Interviewer: What is the target?

Designer: It is acyl-coenzyme A thioesterase 13 from Anthoathecata, possibly just one domain of the protein. The site is largely helical, with hydrophobic side chains bordered by polar loops.

Interviewer: The target sequence is: MSQLLPIMKQFLKKFTSVNNFDRLAAPVELIAVNLDGKLKFQWTVDETQVNSYGTLHGGYTSFLADYTTSIALAAINNKNAGVSVDLSVTYLNPAKVGEIVFIETECKKLGKRLAFLEFQLKNSDGKLLATAKHTKFIGNETNLKD

The starting binder, a 75-residue minibinder, is: SESEAERAARRSRERWQLLPKLAATAREIEKLEERLEENAKKGDEGFEEENEELREEIEFLYRRLERILDELDQQ

Predicted structure:
């Protein structure tokens, strides 16, 4: 564990240096890793991430719920990245440009064909800003091939 | 033949598959580091050869992590 966090931070920095949808996660920094799927991330909300009211855009929160729980799943299983079955996000409180916010992920159940993941977004005071539940299919992909 | 969109999707899947490989390597390193810590708690006397072998294997595994990181740079 002593060197894992720096290496995973470097991995994710390179991983998001791409010209595809995953690039949107580049501002989000891994700050704690547990190989049982409990990860912590942080970032400072910037002007590209807000809605017309100047608060953190719910669509960006939903993307990060999908992304960070997928990273957590990949860290605890030796299988494919899986396919989303359901993503449910509850938006509880706003965050503004300049605020430091924190993500916490948890794998609630890792089954043979399904994984059940949870996401929480909090501010620096520990106030809950959003929660999410993400169900991913991790079974055999043969039915999805051409 | 594979379209440009299909190639991009395949590359994305390949990049996502590197993280489980990284995590598996990291779990093995953690296991070996825990062994070193256990030996240290018993005192290092009598574990010198085992500890050197453990450190060599850990170094090899860190090189594997570096190769995974380099693979990301190829894309």
């Amino acid at each position: 564990m002593s060197q894992l966090l720096p290496i995973m931070k470097q991995f994710l920095k390179k991983f998001t240096s791409v010209n595809n949808f995953d690039r949107l996660a580049a501002p989000v920094e891994l700050i704690a890793v547990n190989l049982d799927g409990k990860l912590k991330f942080q970032w400072t909300v910037d002007e590209t991430q807000v809605n017309s009211y100047g608060t953190l855009h719910g669509g960006y929160t939903s993307f990060l719920a999908d992304y960070t729980t997928s990273i957590a799943l990949a860290a605890i299983n030796n299988k494919n990245a899986g396919v989303s079955v359901d993503l449910s996000v509850t938006y509880l409180n706003p965050a503004k440009v300049g605020e430091i916010v924190f993500i916490e992920t948890e794998c609630k159940k890792l089954g043979k064909r399904l994984a059940f993941l949870e996401f929480q977004l909090k501010n620096s005071d520990g106030k809950l800003l959003a929660t999410a539940k993400h169900t991913k299919f991790i079974g055999n992909e043969t039915n999805l091939k051409d | 033949s594979e379209s440009e969109a299909e190639r991009a999707a395949r590359r994305s899947r390949e990049r996502w598959q590197l993280l489980p490989k990284l995590a598996a390597t990291a779990r093995e390193i953690e296991k070996l580091e825990e062994r070193l810590e256990e030996n240290a708690k018993k005192g290092d006397e009598g574990f010198e050869e085992e500890n050197e072998e453990l450190r060599e294997e850990i170094e090899f595994l860190y090189r594997r992590l570096e190769r995974i990181l380099d693979e990301l740079d190829q894309q």

How do they meet?

Designer: The binder's first helix lies across target F11, F15, I71 and A74, while its second runs along target I7, F11 and K14. All structures and binding outcomes here are computed, not measured. Each mutant is compared with the reference, meaning the best design so far.

Interviewer: What happens with P to V at position 20 and E to Q at position 30?

Designer: The modelled interface improves, and this mutant becomes the reference. Both positions are in the binder's first helix. V20 keeps proline's contacts with target A74 and N78 and adds N80, while Q30 lies against target L35 instead of M1. Binder W16 gains target A74 but loses its hydrogen bond to D22. Removing a proline may steady the helix, though the replacements come together and neither can take the credit alone.

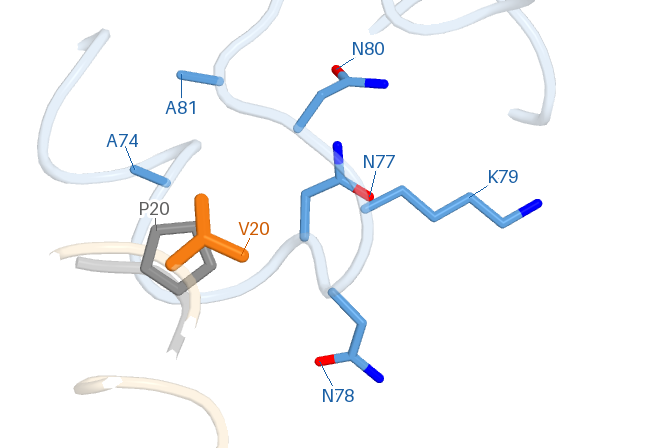
P to V at binder position 20 near target A74, N78 and N80, with the old side chain gray, the new one orange and target residues blue. In every panel, a dashed line is a polar contact in that particular model; the text goes by what most predictions agree on, which may be fewer bonds.

Interviewer: And E to D at position 33 with L to F at position 72?

Designer: That pair is predicted to diminish binding, so the reference stays. Position 33, in the first helix, only grazes target M1 either way. In the second helix, F72 meets the same target residues as leucine: F11, K14 and F15. The contacts don't explain the decline.

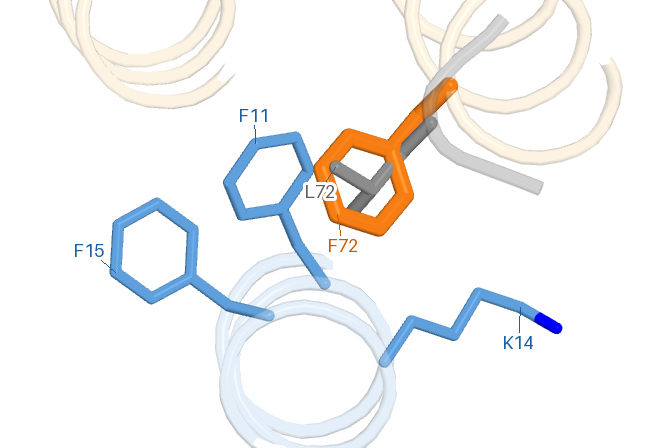
L to F at binder position 72, beside target F11, K14 and F15.

Interviewer: What about Q to M at position 17?

Designer: Predicted binding is essentially unchanged, and glutamine stays. From the first helix, Q17 hydrogen-bonds to the backbone of target K79. Methionine cannot make that bond and merely brushes K79 and N80, which suggests the bond contributes little.

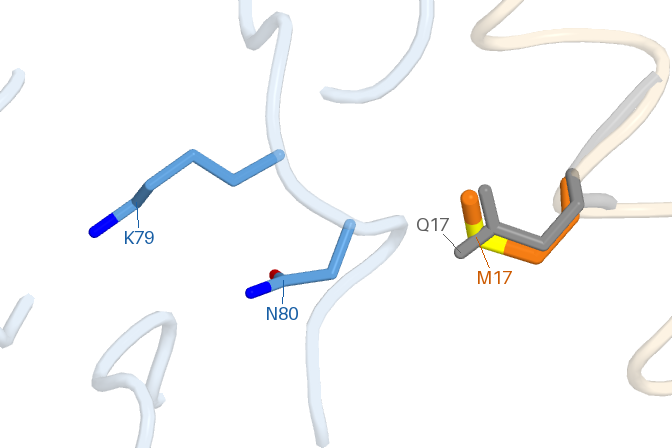
Q to M at binder position 17, near target K79 and N80.

Interviewer: How does A to W at position 26 fare, with E to Q at position 33?

Designer: Affinity is expected to stay about level, so neither is kept. In the first helix, A26 touches target L4 and L35, and tryptophan extends to Q3 and I7 as well. Q33 makes no lasting contact. Meanwhile binder Y62 loses target I7, so the large ring may partly be taking over surface that was already covered.

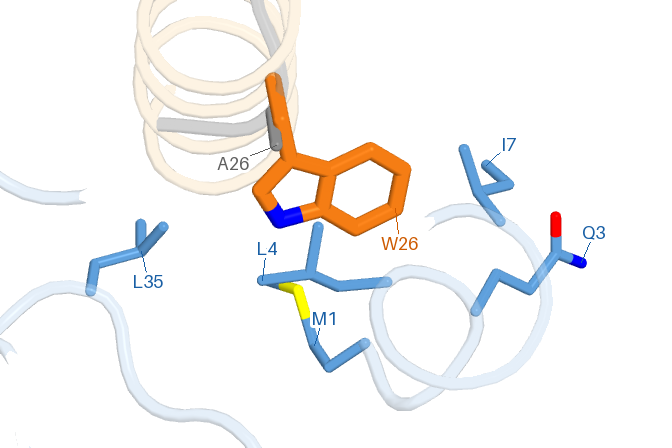
A to W at binder position 26, among target Q3, L4, I7 and L35.

Interviewer: Suppose we take W to M at position 16 and Q to Y at position 17.

Designer: The modelled interface deteriorates sharply, and the reference stands. W16, in the first helix, spans target F15, S70, I71, A74 and A81, whereas methionine retains only F15 and A81. Y17 gives up the backbone bond to target K79, and binder R15 loses target V18. Since Q17 proved replaceable by methionine, the missing tryptophan is the likelier cause, though this pair cannot establish that.

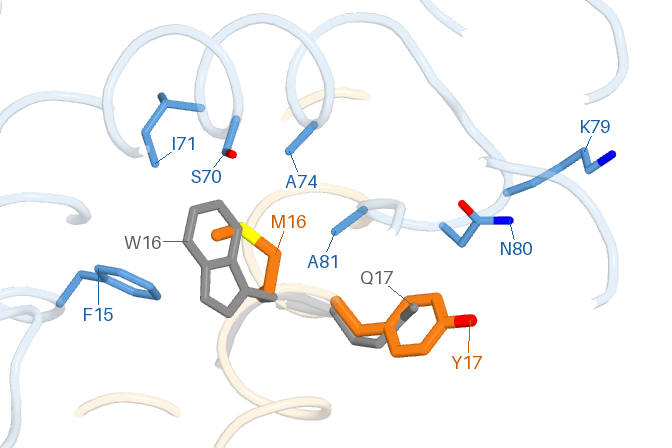
W to M at binder position 16 and Q to Y at 17, with target F15, S70, I71, A74, K79 and A81.

Interviewer: What comes of L to I at position 19 and L to V at position 22?

Designer: Together they are computed to be unfavorable and are dropped. Both sit on the first helix's hydrophobic face. L19 contacts target F11, I71 and A74, and isoleucine trades I71 for F15. V22 still reaches target F11. Both new side chains branch close to the backbone, which suits a helix less well than leucine and may disturb the fit.

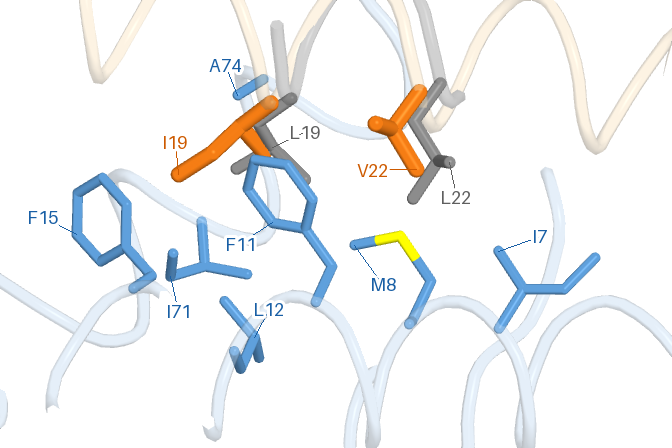
L to I at binder position 19 and L to V at 22, near target F11, F15, I71 and A74.

Interviewer: And L to N at position 19 with R to H at position 27?

Designer: This mutant is expected to reduce affinity, so it is set aside. N19 puts a polar amide in hydrophobic surroundings and keeps only target F11. Further along the helix, R27 contacts target L35 and I76 and hydrogen-bonds to N78 and the A75 backbone. The shorter histidine engages only L35, including a bond to its backbone. Either loss could account for the result.

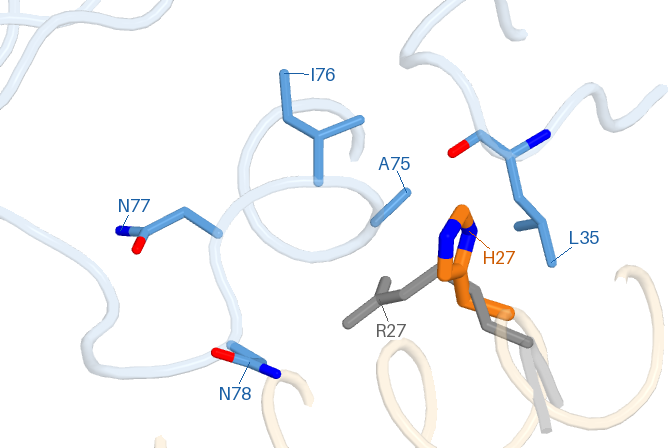
R to H at binder position 27, near target L35, A75, I76 and N78.

Interviewer: What about L to F at position 19 and L to V at position 65?

Designer: The computed effect is neutral, and the reference holds. F19 keeps leucine's partners and adds target M8, L12 and A75. In the second helix, V65 still touches target I7, although binder Y62 loses it. The site seems to have room for a ring at 19, but any benefit could be offset by the smaller residue at 65.

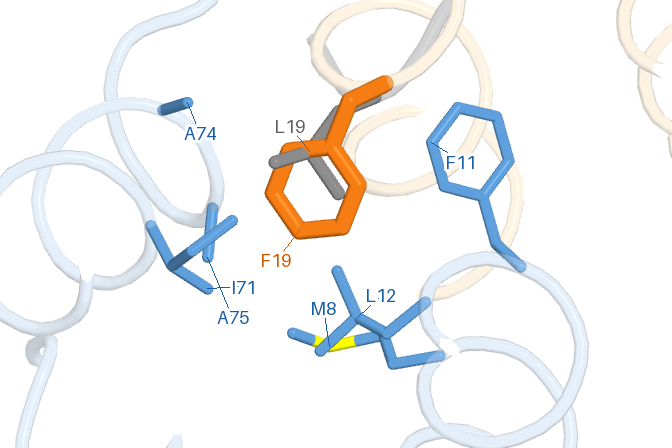
L to F at binder position 19, among target M8, F11, L12, I71, A74 and A75.

Interviewer: What does W to Y at position 16 do alone?

Designer: It is predicted to diminish binding, and tryptophan stays. Like methionine, tyrosine holds target F15 and A81 but loses S70, I71 and A74, and binder R15 again loses target V18. Aromatic character is apparently insufficient. This spot seems to need the breadth of tryptophan's fused rings.

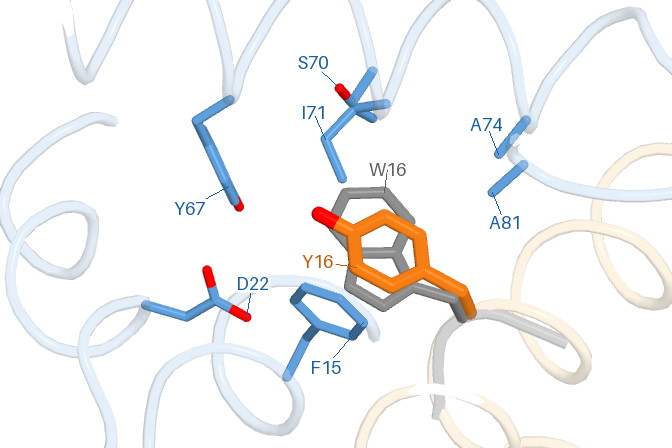
W to Y at binder position 16, with target F15, S70, I71, A74 and A81.

Interviewer: And L to F at position 22?

Designer: This replacement is expected to enhance affinity, and it enters the reference. Where leucine contacts only target F11, phenylalanine also reaches I7 and M8, plausibly covering that hydrophobic patch more fully. Neighbors shift too: binder R15 hydrogen-bonds to the backbone of target K14 and binder W16 regains its bond to target D22, while binder Q17 loses its bond to target K79.

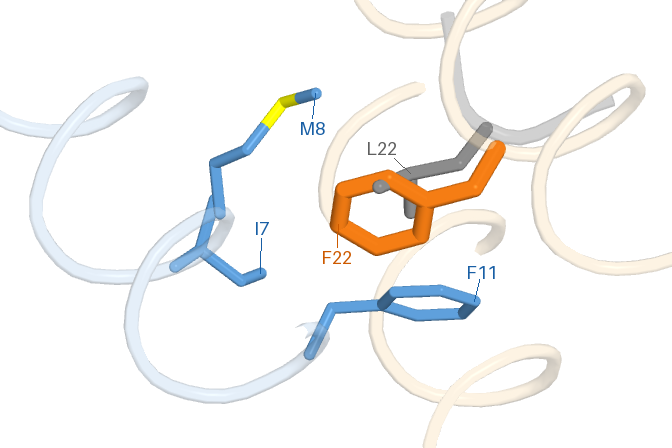
L to F at binder position 22, against target I7, M8 and F11.

Interviewer: How about R to K at position 55 with D to Q at position 73?

Designer: The modelled interface is about as good as before, so neither carries forward. Both are in the second helix, where position 55 stays clear of the target. Q73 still rests against target K14 but, being uncharged, loses aspartate's salt bridge.

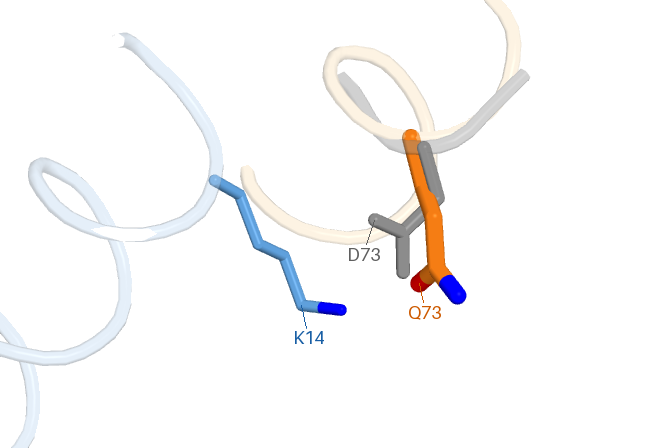
D to Q at binder position 73, beside target K14.

Interviewer: What if D to Q at position 73 comes by itself?

Designer: Predicted binding hardly moves, and D73 remains. Here glutamine hydrogen-bonds to target K14 in place of the salt bridge. Taken together, these mutants suggest the charge pairing is dispensable, perhaps because water competes for it at the interface's edge.

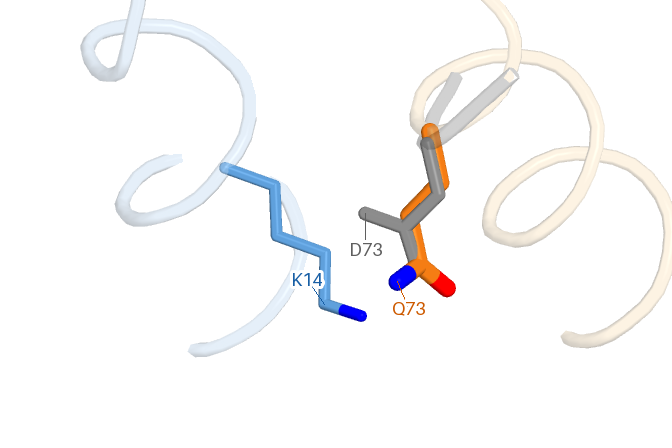
D to Q at binder position 73, with target K14.

Interviewer: What follows from F to L at position 22 and E to T at position 33?

Designer: The modelled interface deteriorates, so the reference is retained. L22 touches target I7 and F11 but loses M8, and the hydrogen bonds from binder R15 to target K14 and binder W16 to target D22 disappear. T33 gives up only a faint contact with target L4. This fits the earlier preference for phenylalanine, though threonine may contribute.

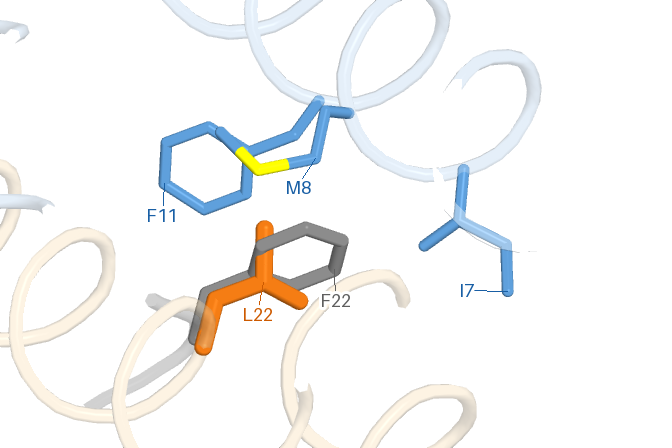
F to L at binder position 22, near target I7, M8 and F11.

Interviewer: And V to I at position 20 with A to Y at position 26?

Designer: The combination is computed to be unfavorable and is not kept. I20 retains target N78 and N80 but exchanges A81 for A74. Y26 reaches target L4, M8 and V33, where alanine only skims L4 and L35. Binder W16 gains target A74 and loses Y67. These contacts give no clear cause, and bulk at 26 was tolerated in the tryptophan mutant.

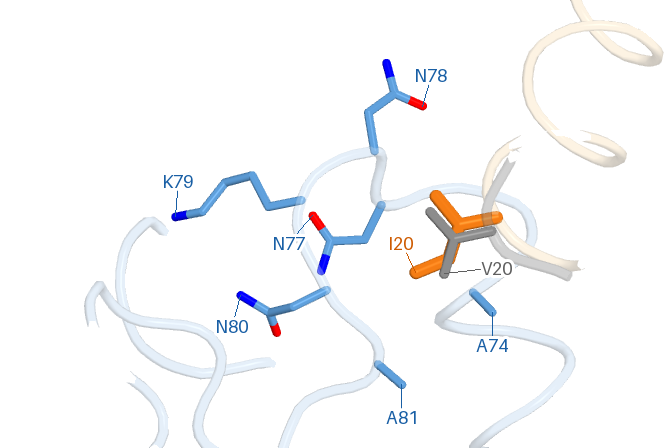
V to I at binder position 20, near target A74, N78, N80 and A81.

Interviewer: What about E to R at position 66 and Q to V at position 75?

Designer: They are predicted to boost binding, and this mutant becomes the reference. The reason is not obvious locally. R66, in the second helix, has less contact with target I7 than glutamate did, and position 75, at the binder's tail, stays off the target. Elsewhere, binder A24 meets target N78, and binder R27 trades its bond to N78 for a bond to the target's L35 backbone and a salt bridge with D36. The effect may be indirect and cannot be assigned to either replacement.

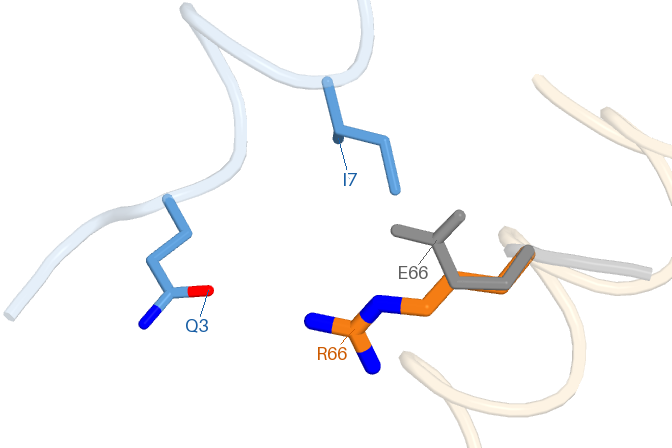
E to R at binder position 66, near target Q3 and I7.

Interviewer: And F to Y at position 22 with A to Y at position 23?

Designer: A large reduction in affinity is expected, and both are discarded. Y22 keeps the ring's contacts and hydrogen-bonds to the backbone of target I7. A23 sits against target A74 and A75, and tyrosine there also reaches L4, M8 and V33. However, binder L19 loses target I71, V20 loses target N80, and R15 loses its bond to target K14. The bulk at 23 may wedge the helix out of position, or the hydroxyl at 22 may suit its hydrophobic setting poorly.

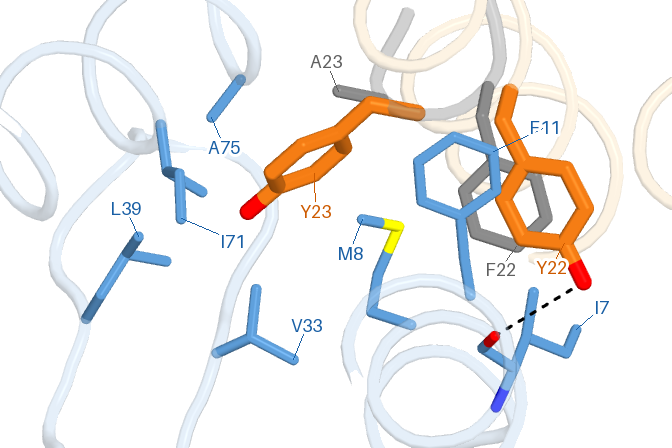
A to Y at binder position 23 and F to Y at 22, with target I7, M8, F11, V33, I71 and A75.

Interviewer: Which design comes out best overall?

Designer: The one carrying V20, F22, Q30, R66 and V75. Its modelled interface is greatly improved over the start and is predicted with confidence.

Its sequence is: SESEAERAARRSRERWQLLVKFAATAREIQKLEERLEENAKKGDEGFEEENEELREEIEFLYRRLRRILDELDQV

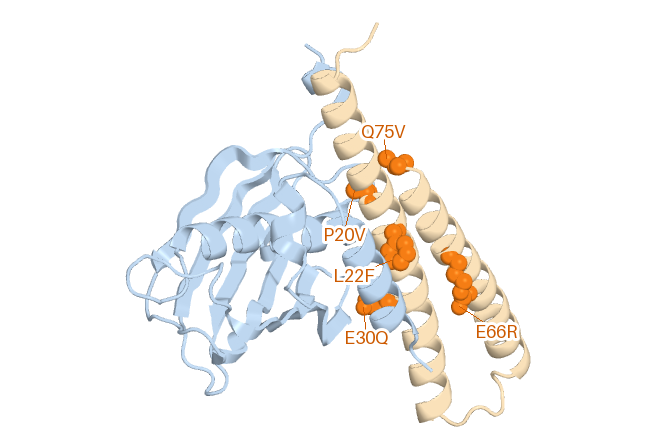
The final complex, with the target pale blue, the binder pale orange and side chains that differ from the start as orange spheres.

Interviewer: So what does this target want from a binder?

Designer: The predictions favor a hydrophobic first-helix face, with tryptophan at 16 reaching between target F15 and A81, and phenylalanine at 22 covering target I7, M8 and F11. Leucine, or possibly phenylalanine, suits 19. The best design also has valine at 20, alanine at 23 and a long arginine at 27 reaching target L35 and D36, with Q30 nearby. Binder Y62, L65, L69 and L72 line the target helix from Q3 to F15. R66 and V75 are favored as a pair, while the polar bonds at 17 and 73 appear optional.

The clearest thing to avoid is shrinking W16. Less certainly, because they come in pairs, the predictions disfavor a polar residue at 19, branching near the backbone at 19 and 22, and tyrosines at 22 and 23. Added bulk is no general remedy, since several larger side chains touch more of the target with no predicted gain in binding.